# Interface changes in a minibinder for a pentapeptide repeat protein

Target, a pentapeptide repeat-containing protein from Cyanobacteriota: MAIALLIGTILGWSMPAYAQAAKYAPPPSYSNAELRKHDFLGQELRSAEFSNANLDQANFTGANVRGGVFSASVLTDAILHGADLSNAMLDQVKFKGADLSDAVLTETILLRSTFQDVNITGADFTDAILDGAQVKELCKIADGVNPTTGVETRYSLGCRD

Starting minibinder, 72 residues: MYFKLPVSEEDQEVFDEVVEYFREWGFEVEVEGDSINIYDPDSPEPTEEDERKDRILFRYFVRLFELEKKQR

Backbone model:
Amino acid sequence: MAIALLIGTILGWSMPAYAQAAKYAPPPSYSNAELRKHDFLGQELRSAEFSNANLDQANFTGANVRGGVFSASVLTDAILHGADLSNAMLDQVKFKGADLSDAVLTETILLRSTFQDVNITGADFTDAILDGAQVKELCKIADGVNPTTGVETRYSLGCRD
Amino acid sequence: MYFKLPVSEEDQEVFDEVVEYFREWGFEVEVEGDSINIYDPDSPEPTEEDERKDRILFRYFVRLFELEKKQR
């Protein structure tokens, strides 16, 4: 059951009624959007929905996208440097050329995503859901330590030394 | 893990689609009563790390089910 945000329900305030509006404060939705080169620098985008979006070259530097939904989106050449993507759905994403350096990717799902020419230096993949082939590929280029979590990228992926 | 079974034909169709996504991802989904079990068939016994990932997978099952329902 979704938490009902019934703030103001009892008080009879003229603001959005406690019984309906507060119950479903929806996250931002950009599903199916054309957002090439869009600037999300440093934005607060928790739980934002980007399913099937074209985010080619979009800038998420330092953005808070915890719990975001990126399923089947295109992030070719996107800048995700230092972004917080914890708990994001990142399945079926094309990351070709993306900058994921210093990103926090803890507890994400990344199945069926591709990582050609990505920068993952300092990214934290702790508890991310990846298949064995994806881990093997990423471990070839894994390096660095995440400045926010203090976790080594290689350790976060379970790379063998 | 507890998952209330769908009570409508529409919800059942969504449930079946979500199960198929997980099977395409290489997982098995077993349903017994109001409980589902999502697991990697190539990993015969759970470890503590496997149990953590199983809980994460279940969370994604629920999230995907709710998101797919919203799109209908």

The site lay on target loops, where hydrophobic Val69, Met89, Ile109, Leu111 and Ile129 sat among acidic Glu49, Asp91, Glu107 and Asp127. The binder met it with helix 1 (around position 25), the following loop (27) and helix 2 (including 52 to 70). All structures and binding outcomes here were computed predictions, not measurements. Each trial modified the working design, the best so far.

## Trial 1: Phe27 to Leu, Arg59 to Lys, Tyr60 to Asn, Leu67 to Arg

Binder Phe27 touched target Leu111, Arg59 paired with target Glu107, Tyr60 hydrogen-bonded to the target backbone, and Leu67 met target Val69. As modelled, the set was a large loss for binding. No reliable pose emerged, leaving the cause unclear.

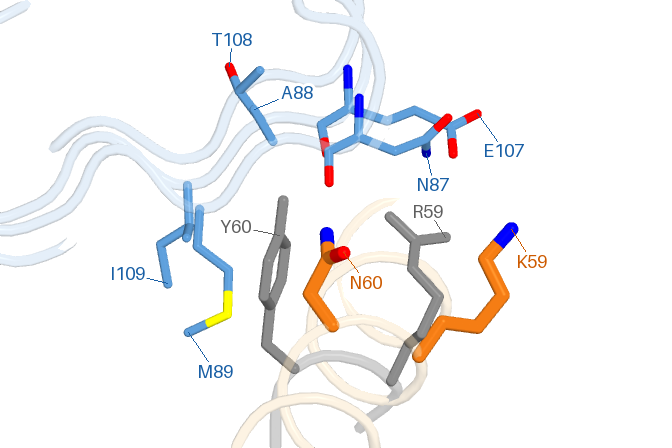
Tyr60 to Asn and Arg59 to Lys (old gray, new orange), overlaid on the earlier pose near target Asn87 and Glu107 (blue). Dashes in these pictures mark polar contacts in a single prediction; the discussion ignores those that don't recur across predictions.

## Trial 2: Trp25 to His, Phe27 to Leu, Tyr60 to His, Leu67 to Arg

Binder Trp25 and Phe27 shared target Leu111, while Tyr60 and Leu67 covered target Met89 and Val69, respectively. Applied to the working design, these changes strongly disfavored predicted binding. Placement became uncertain, possibly because the binding face grew too polar.

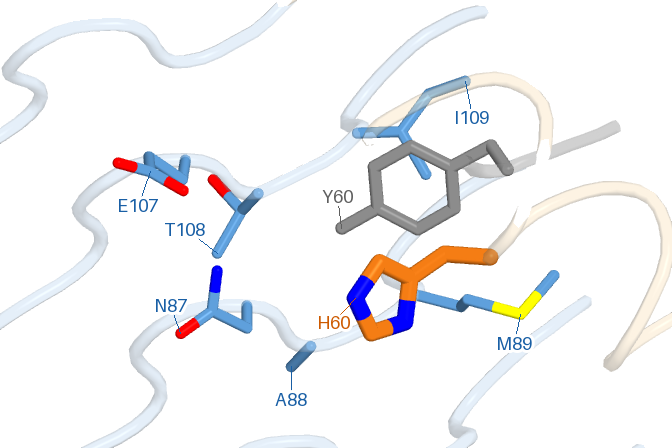
Tyr60 to His, overlaid near target Met89 and Ile109.

## Trial 3: Arg59 to His, Arg63 to Ala

Binder Arg59 formed a salt bridge with target Glu107, and Arg63 hydrogen-bonded to the target backbone at Gly67 and Asn87. The changes badly hurt predicted binding. No dependable pose remained, perhaps because shorter side chains could not reach those partners.

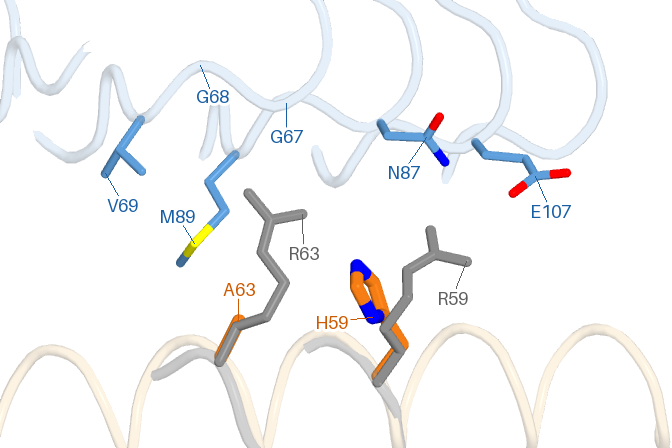
Arg63 to Ala and Arg59 to His, overlaid near target Asn87 and Glu107.

## Trial 4: Phe27 to Leu, Asp40 to Leu, Arg59 to Lys, Tyr60 to Asn

Binder loop residue Asp40 had no steady partner; Phe27, Arg59 and Tyr60 met target Leu111, Glu107 and Met89, respectively. If tested, this variant was expected to fall far behind the working design. Its unresolved pose offered no explanation.

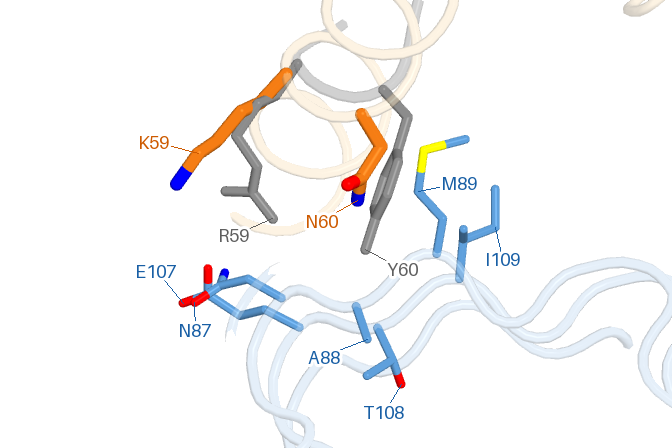
Tyr60 to Asn and Arg59 to Lys, overlaid near target Met89 and Glu107.

## Trial 5: Trp25 to Ala, Tyr60 to His, Leu64 to Lys, Leu67 to Glu

Together, the original residues covered target Val69, Met89, Ile109 and Leu111. The prediction amounted to a heavy loss for binding. The binder found no clear position, plausibly because small or charged replacements suited this hydrophobic surface poorly.

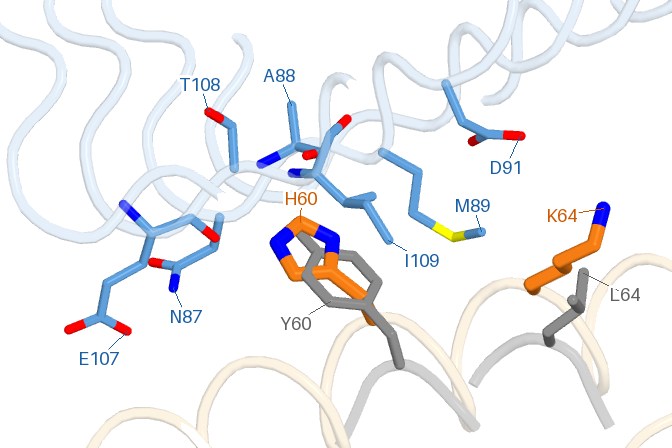
Tyr60 to His and Leu64 to Lys, overlaid near target Met89 and Ile109.

## Trial 6: Glu24 to Arg, Phe27 to Ile

Binder Glu24 grazed target Arg112, and Phe27 rested against target Leu111. In the working design, the pair sharply disfavored modelled binding. The pose was uncertain; repulsion between arginines or isoleucine's branching near the backbone may have contributed.

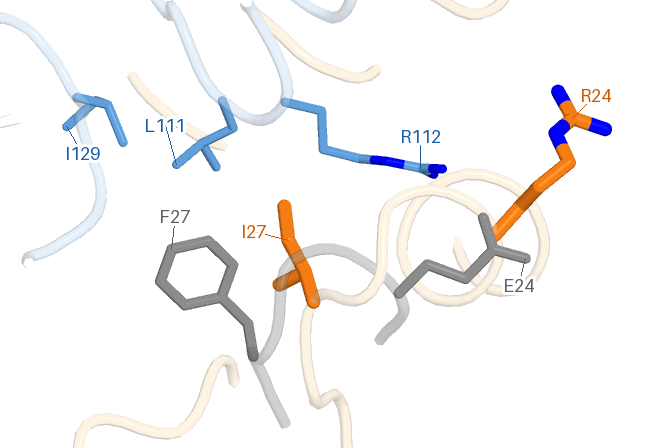
Phe27 to Ile and Glu24 to Arg, overlaid near target Leu111 and Arg112.

## Trial 7: Arg52 to His, Arg59 to Asn, Tyr60 to His, Lys70 to Tyr

Binder Arg52, Arg59 and Lys70 formed salt bridges with target Asp127, Glu107 and Glu49, while Tyr60 bonded to the target backbone. The changes hurt predicted binding. In a different pose, His52 hydrogen-bonded to target Asp127 and His60 to target Glu107's backbone, but Asn59 and Tyr70 lacked steady partners. The lost salt bridges probably mattered.

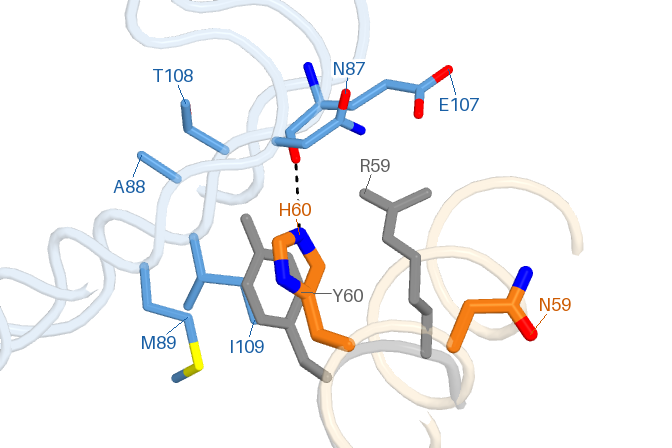
Tyr60 to His and Arg59 to Asn near target Asn87 and Glu107.

## Trial 8: Arg59 to Gln, Leu64 to Gly, Leu67 to Phe, Lys70 to Ala

The binder's basic residues paired with target Glu107 and Glu49, and the leucines touched target Met89 and Val69. In a test, the variant was predicted to trail the working design badly. No convincing pose formed; lost charge pairing and a helix loosened by glycine were possible causes.

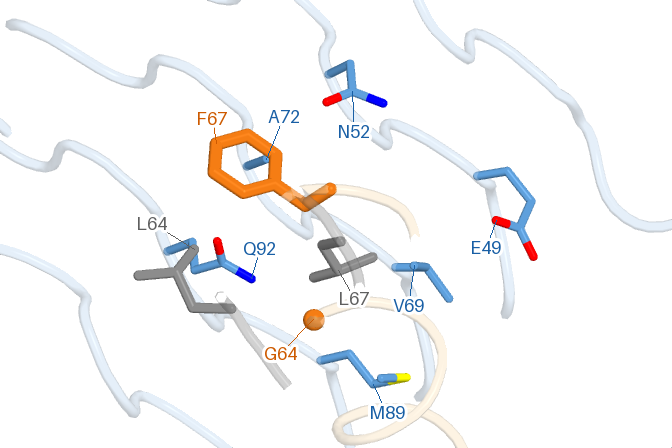
Leu67 to Phe and Leu64 to Gly near target Val69 and Met89.

## Trial 9: Trp25 to Phe, Lys53 to Phe

Binder Trp25 lay against target Asp91, Ile109, Leu111 and Arg112; Lys53 hydrogen-bonded to target Ala128's backbone. By the computed result, this was a major loss for binding. Placement was unreliable, perhaps partly because phenylalanine could not replace lysine's hydrogen bond.

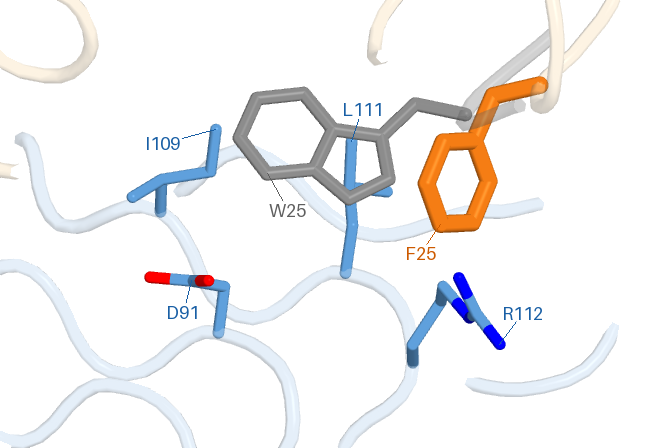
Trp25 to Phe, overlaid near target Asp91 and Leu111.

## Trial 10: Phe27 to Val, Lys53 to Tyr, Ile56 to His, Tyr60 to Trp

Binder Phe27 touched target Leu111, Lys53 and Ile56 shared target Asp127 and Ile129, and Tyr60 covered target Met89. Applied together, the changes strongly disfavored predicted binding. The pose was unresolved; the new rings may have crowded helix 2's face.

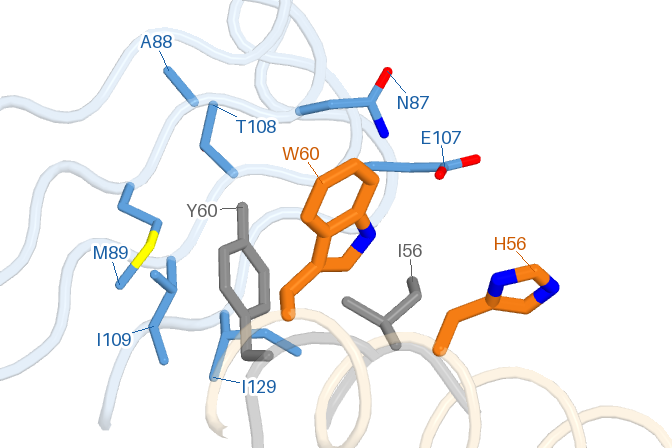
Tyr60 to Trp and Ile56 to His, overlaid near target Met89 and Ile129.

## Trial 11: Trp25 to Leu, Phe27 to Leu

Both binder aromatics leaned on target Leu111. The changes greatly helped predicted binding, and this became the working design. Both leucines retained that contact, and Leu25 kept target Asp91 and Arg112 while trading Ile109 for Gln92. Smaller hydrophobic side chains probably fitted more snugly, though neither change was tried alone.

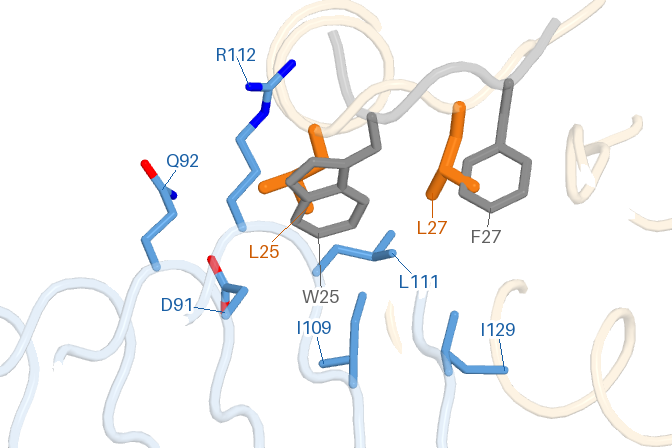
Trp25 to Leu and Phe27 to Leu near target Gln92 and Leu111.

## Trial 12: Gly26 to Asn, Leu27 to Ala, Leu57 to Phe, Leu64 to Tyr

Binder Gly26 brushed target Arg112, and the leucines met target Leu111, Ile129 and Met89, respectively. If tested, this set was expected to finish far behind the working design. It had no clear pose, perhaps reflecting mismatched side-chain sizes.

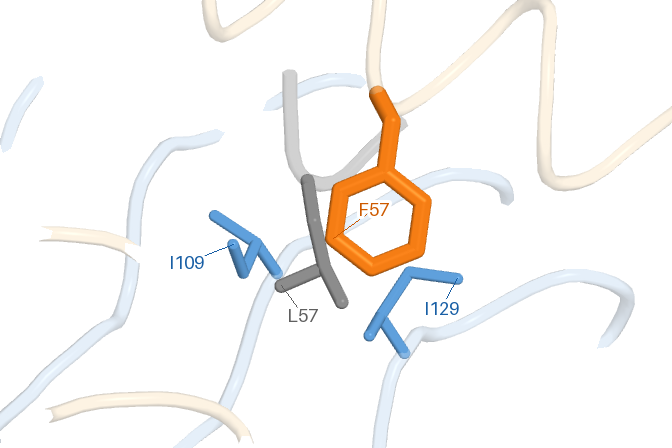
Leu57 to Phe near target Ile109 and Ile129.

## Trial 13: Tyr21 to Arg, Leu57 to Ala, Arg63 to Met, Lys70 to Pro

Binder Tyr21, in helix 1, hydrogen-bonded to target Asp91, and Arg63 to the target backbone; Leu57 and Lys70 met target Ile129 and Glu49. As modelled, this was a large loss for binding. Placement was doubtful, with lost hydrogen bonds and a helix-breaking proline among the suspects.

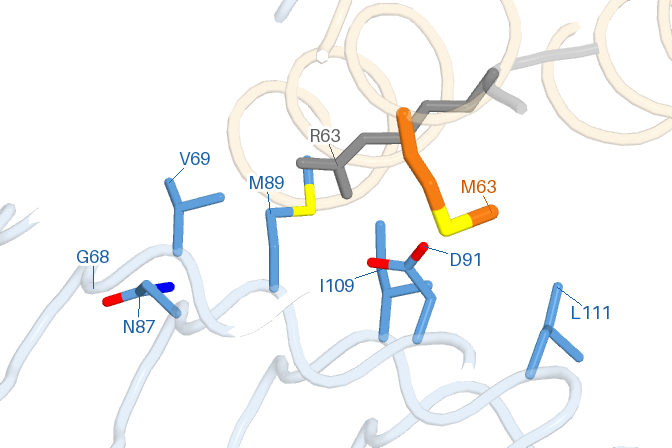
Arg63 to Met near target Asn87 and Met89.

## Trial 14: Glu28 to Val, Asp40 to Leu, Asp50 to Asn, Tyr60 to Asn

Binder Glu28 (strand 1), Asp40 (loop) and Asp50 (helix 2) lacked steady partners, while Tyr60 hydrogen-bonded to the target backbone at Asn87, Ala88 and Glu107. Applied to the working design, the changes favored predicted binding, and all were kept.

Leu40 now reached target Leu111 and Ile129. Asn60 lost the backbone bonds but still touched target Met89 and Ile109, while Val28 and Asn50 made no steady contact. Binder Glu49 no longer sat near like-charged target Asp127. Added hydrophobic contact and reduced repulsion may have outweighed the lost bonds.

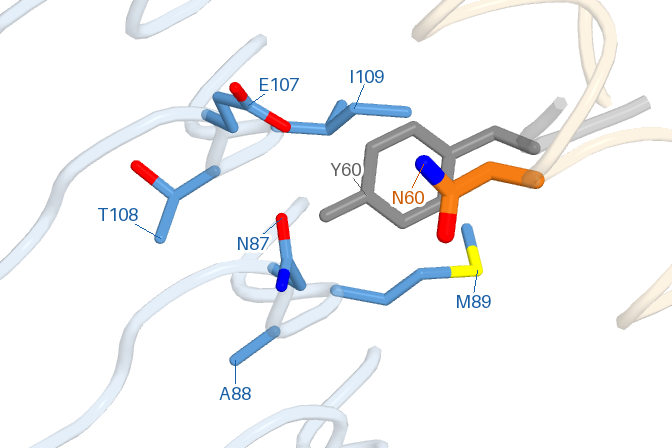
Tyr60 to Asn near target Met89 and Ile109.

## Trial 15: Ile56 to Tyr, Arg59 to Ser, Asn60 to Phe, Leu67 to Asp

Binder Ile56 and Arg59 shared target Glu107, Asn60 touched target Met89 and Ile109, and Leu67 grazed target Glu49. The changes severely hurt predicted binding. In a shifted pose, Tyr56 hydrogen-bonded to target Glu107 and Phe60 packed broadly, but the salt bridge at 59 vanished and Asp67 faced target Glu49. Poorer charge matching likely outweighed the added contacts.

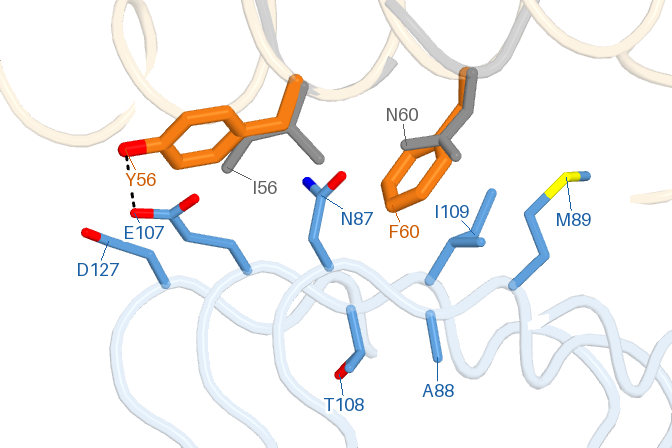
Asn60 to Phe and Ile56 to Tyr near target Met89 and Glu107.

## Trial 16: Leu57 to Tyr, Arg63 to Ala

Binder Leu57 nestled against target Ile109 and Ile129, and Arg63 bonded to target Asn87's backbone. In a test, the pair was expected to lag far behind the working design. No reliable pose emerged, possibly through crowding or the missing bond.

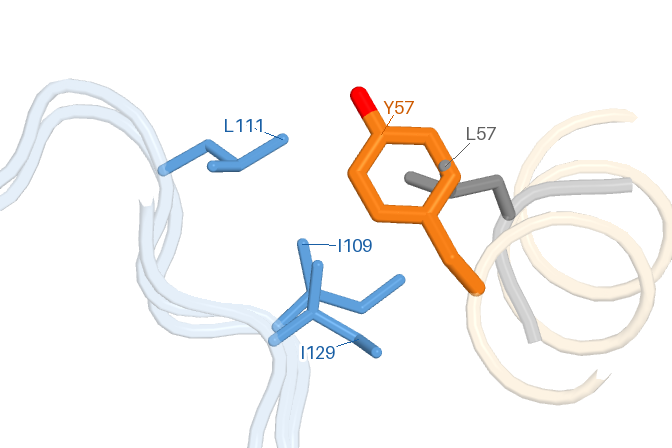
Leu57 to Tyr near target Ile109 and Ile129.

## Trial 17: Tyr2 to Lys, Ile56 to Ala

Binder loop residue Tyr2 had no steady partner; Ile56 touched target Glu107 and Asp127. By prediction, this was a non-event for binding, and neither change was kept. Ala56 only skimmed target Glu107, but binder Phe22 gained contact with target Met89 and Ile109, perhaps compensating.

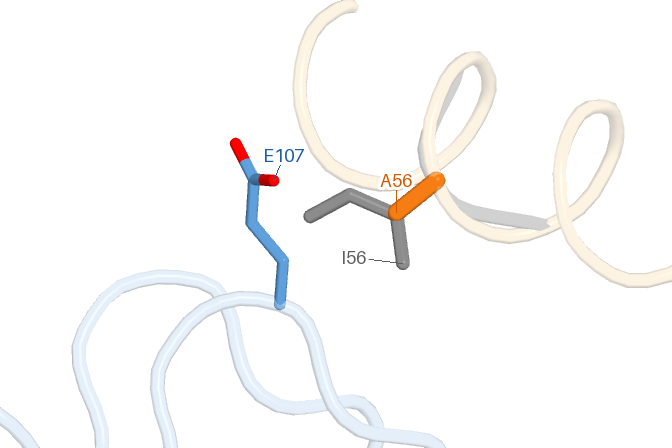
Ile56 to Ala near target Glu107, with the old binder overlaid on the new pose.

## Trial 18: Leu27 to Arg, Ile56 to Arg, Arg59 to Glu, Asn60 to Glu

Binder Leu27 met target Leu111, Ile56 and Arg59 met target Glu107, and Asn60 met target Met89 and Ile109. Applied to the working design, the set heavily disfavored predicted binding. Placement was uncertain; charges on hydrophobic patches and Glu59 repelling target Glu107 were plausible causes.

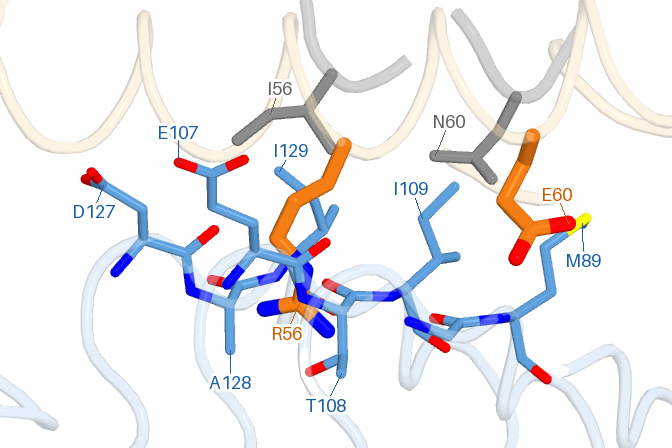
Ile56 to Arg and Asn60 to Glu, overlaid near target Glu107 and Ile109.

## The resulting design and its interface

The best design came from trial 14 and was predicted to bind far better than the start. It carried Trp25 to Leu, Phe27 to Leu, Glu28 to Val, Asp40 to Leu, Asp50 to Asn and Tyr60 to Asn.

Final sequence: MYFKLPVSEEDQEVFDEVVEYFRELGLVVEVEGDSINIYLPDSPEPTEENERKDRILFRNFVRLFELEKKQR

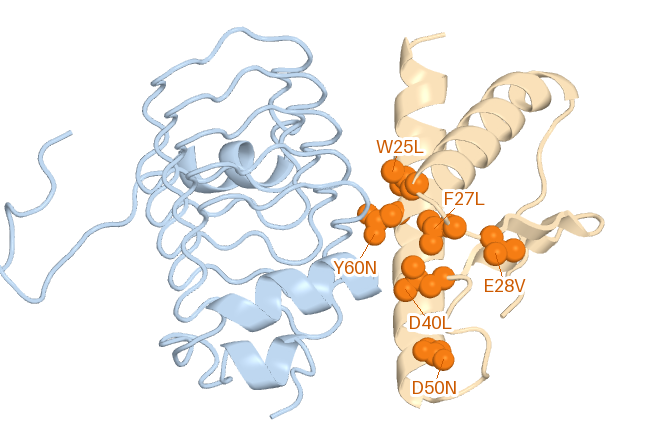
The final complex, with the target pale blue, the binder pale orange and changed side chains as orange spheres.

The predictions favored leucines at binder positions 25, 27, 40 and 57, together covering target Ile109, Leu111 and Ile129. Around them they favored long basic side chains: Arg52 and Lys53 at target Asp127, Arg59 at target Glu107, and Arg63 at target Asn87's backbone. Binder Tyr21 added hydrogen bonds to target Asp91 and Gln92. Alongside other changes, position 60 accepted asparagine and 56 tolerated alanine.

The predictions disfavored replacing Arg59 or Arg63, putting aromatic rings at 53 or 57, and setting charges against hydrophobic patches or acids beside the target's acids. These preferences were inferred from combined changes, so each position's own share remained uncertain.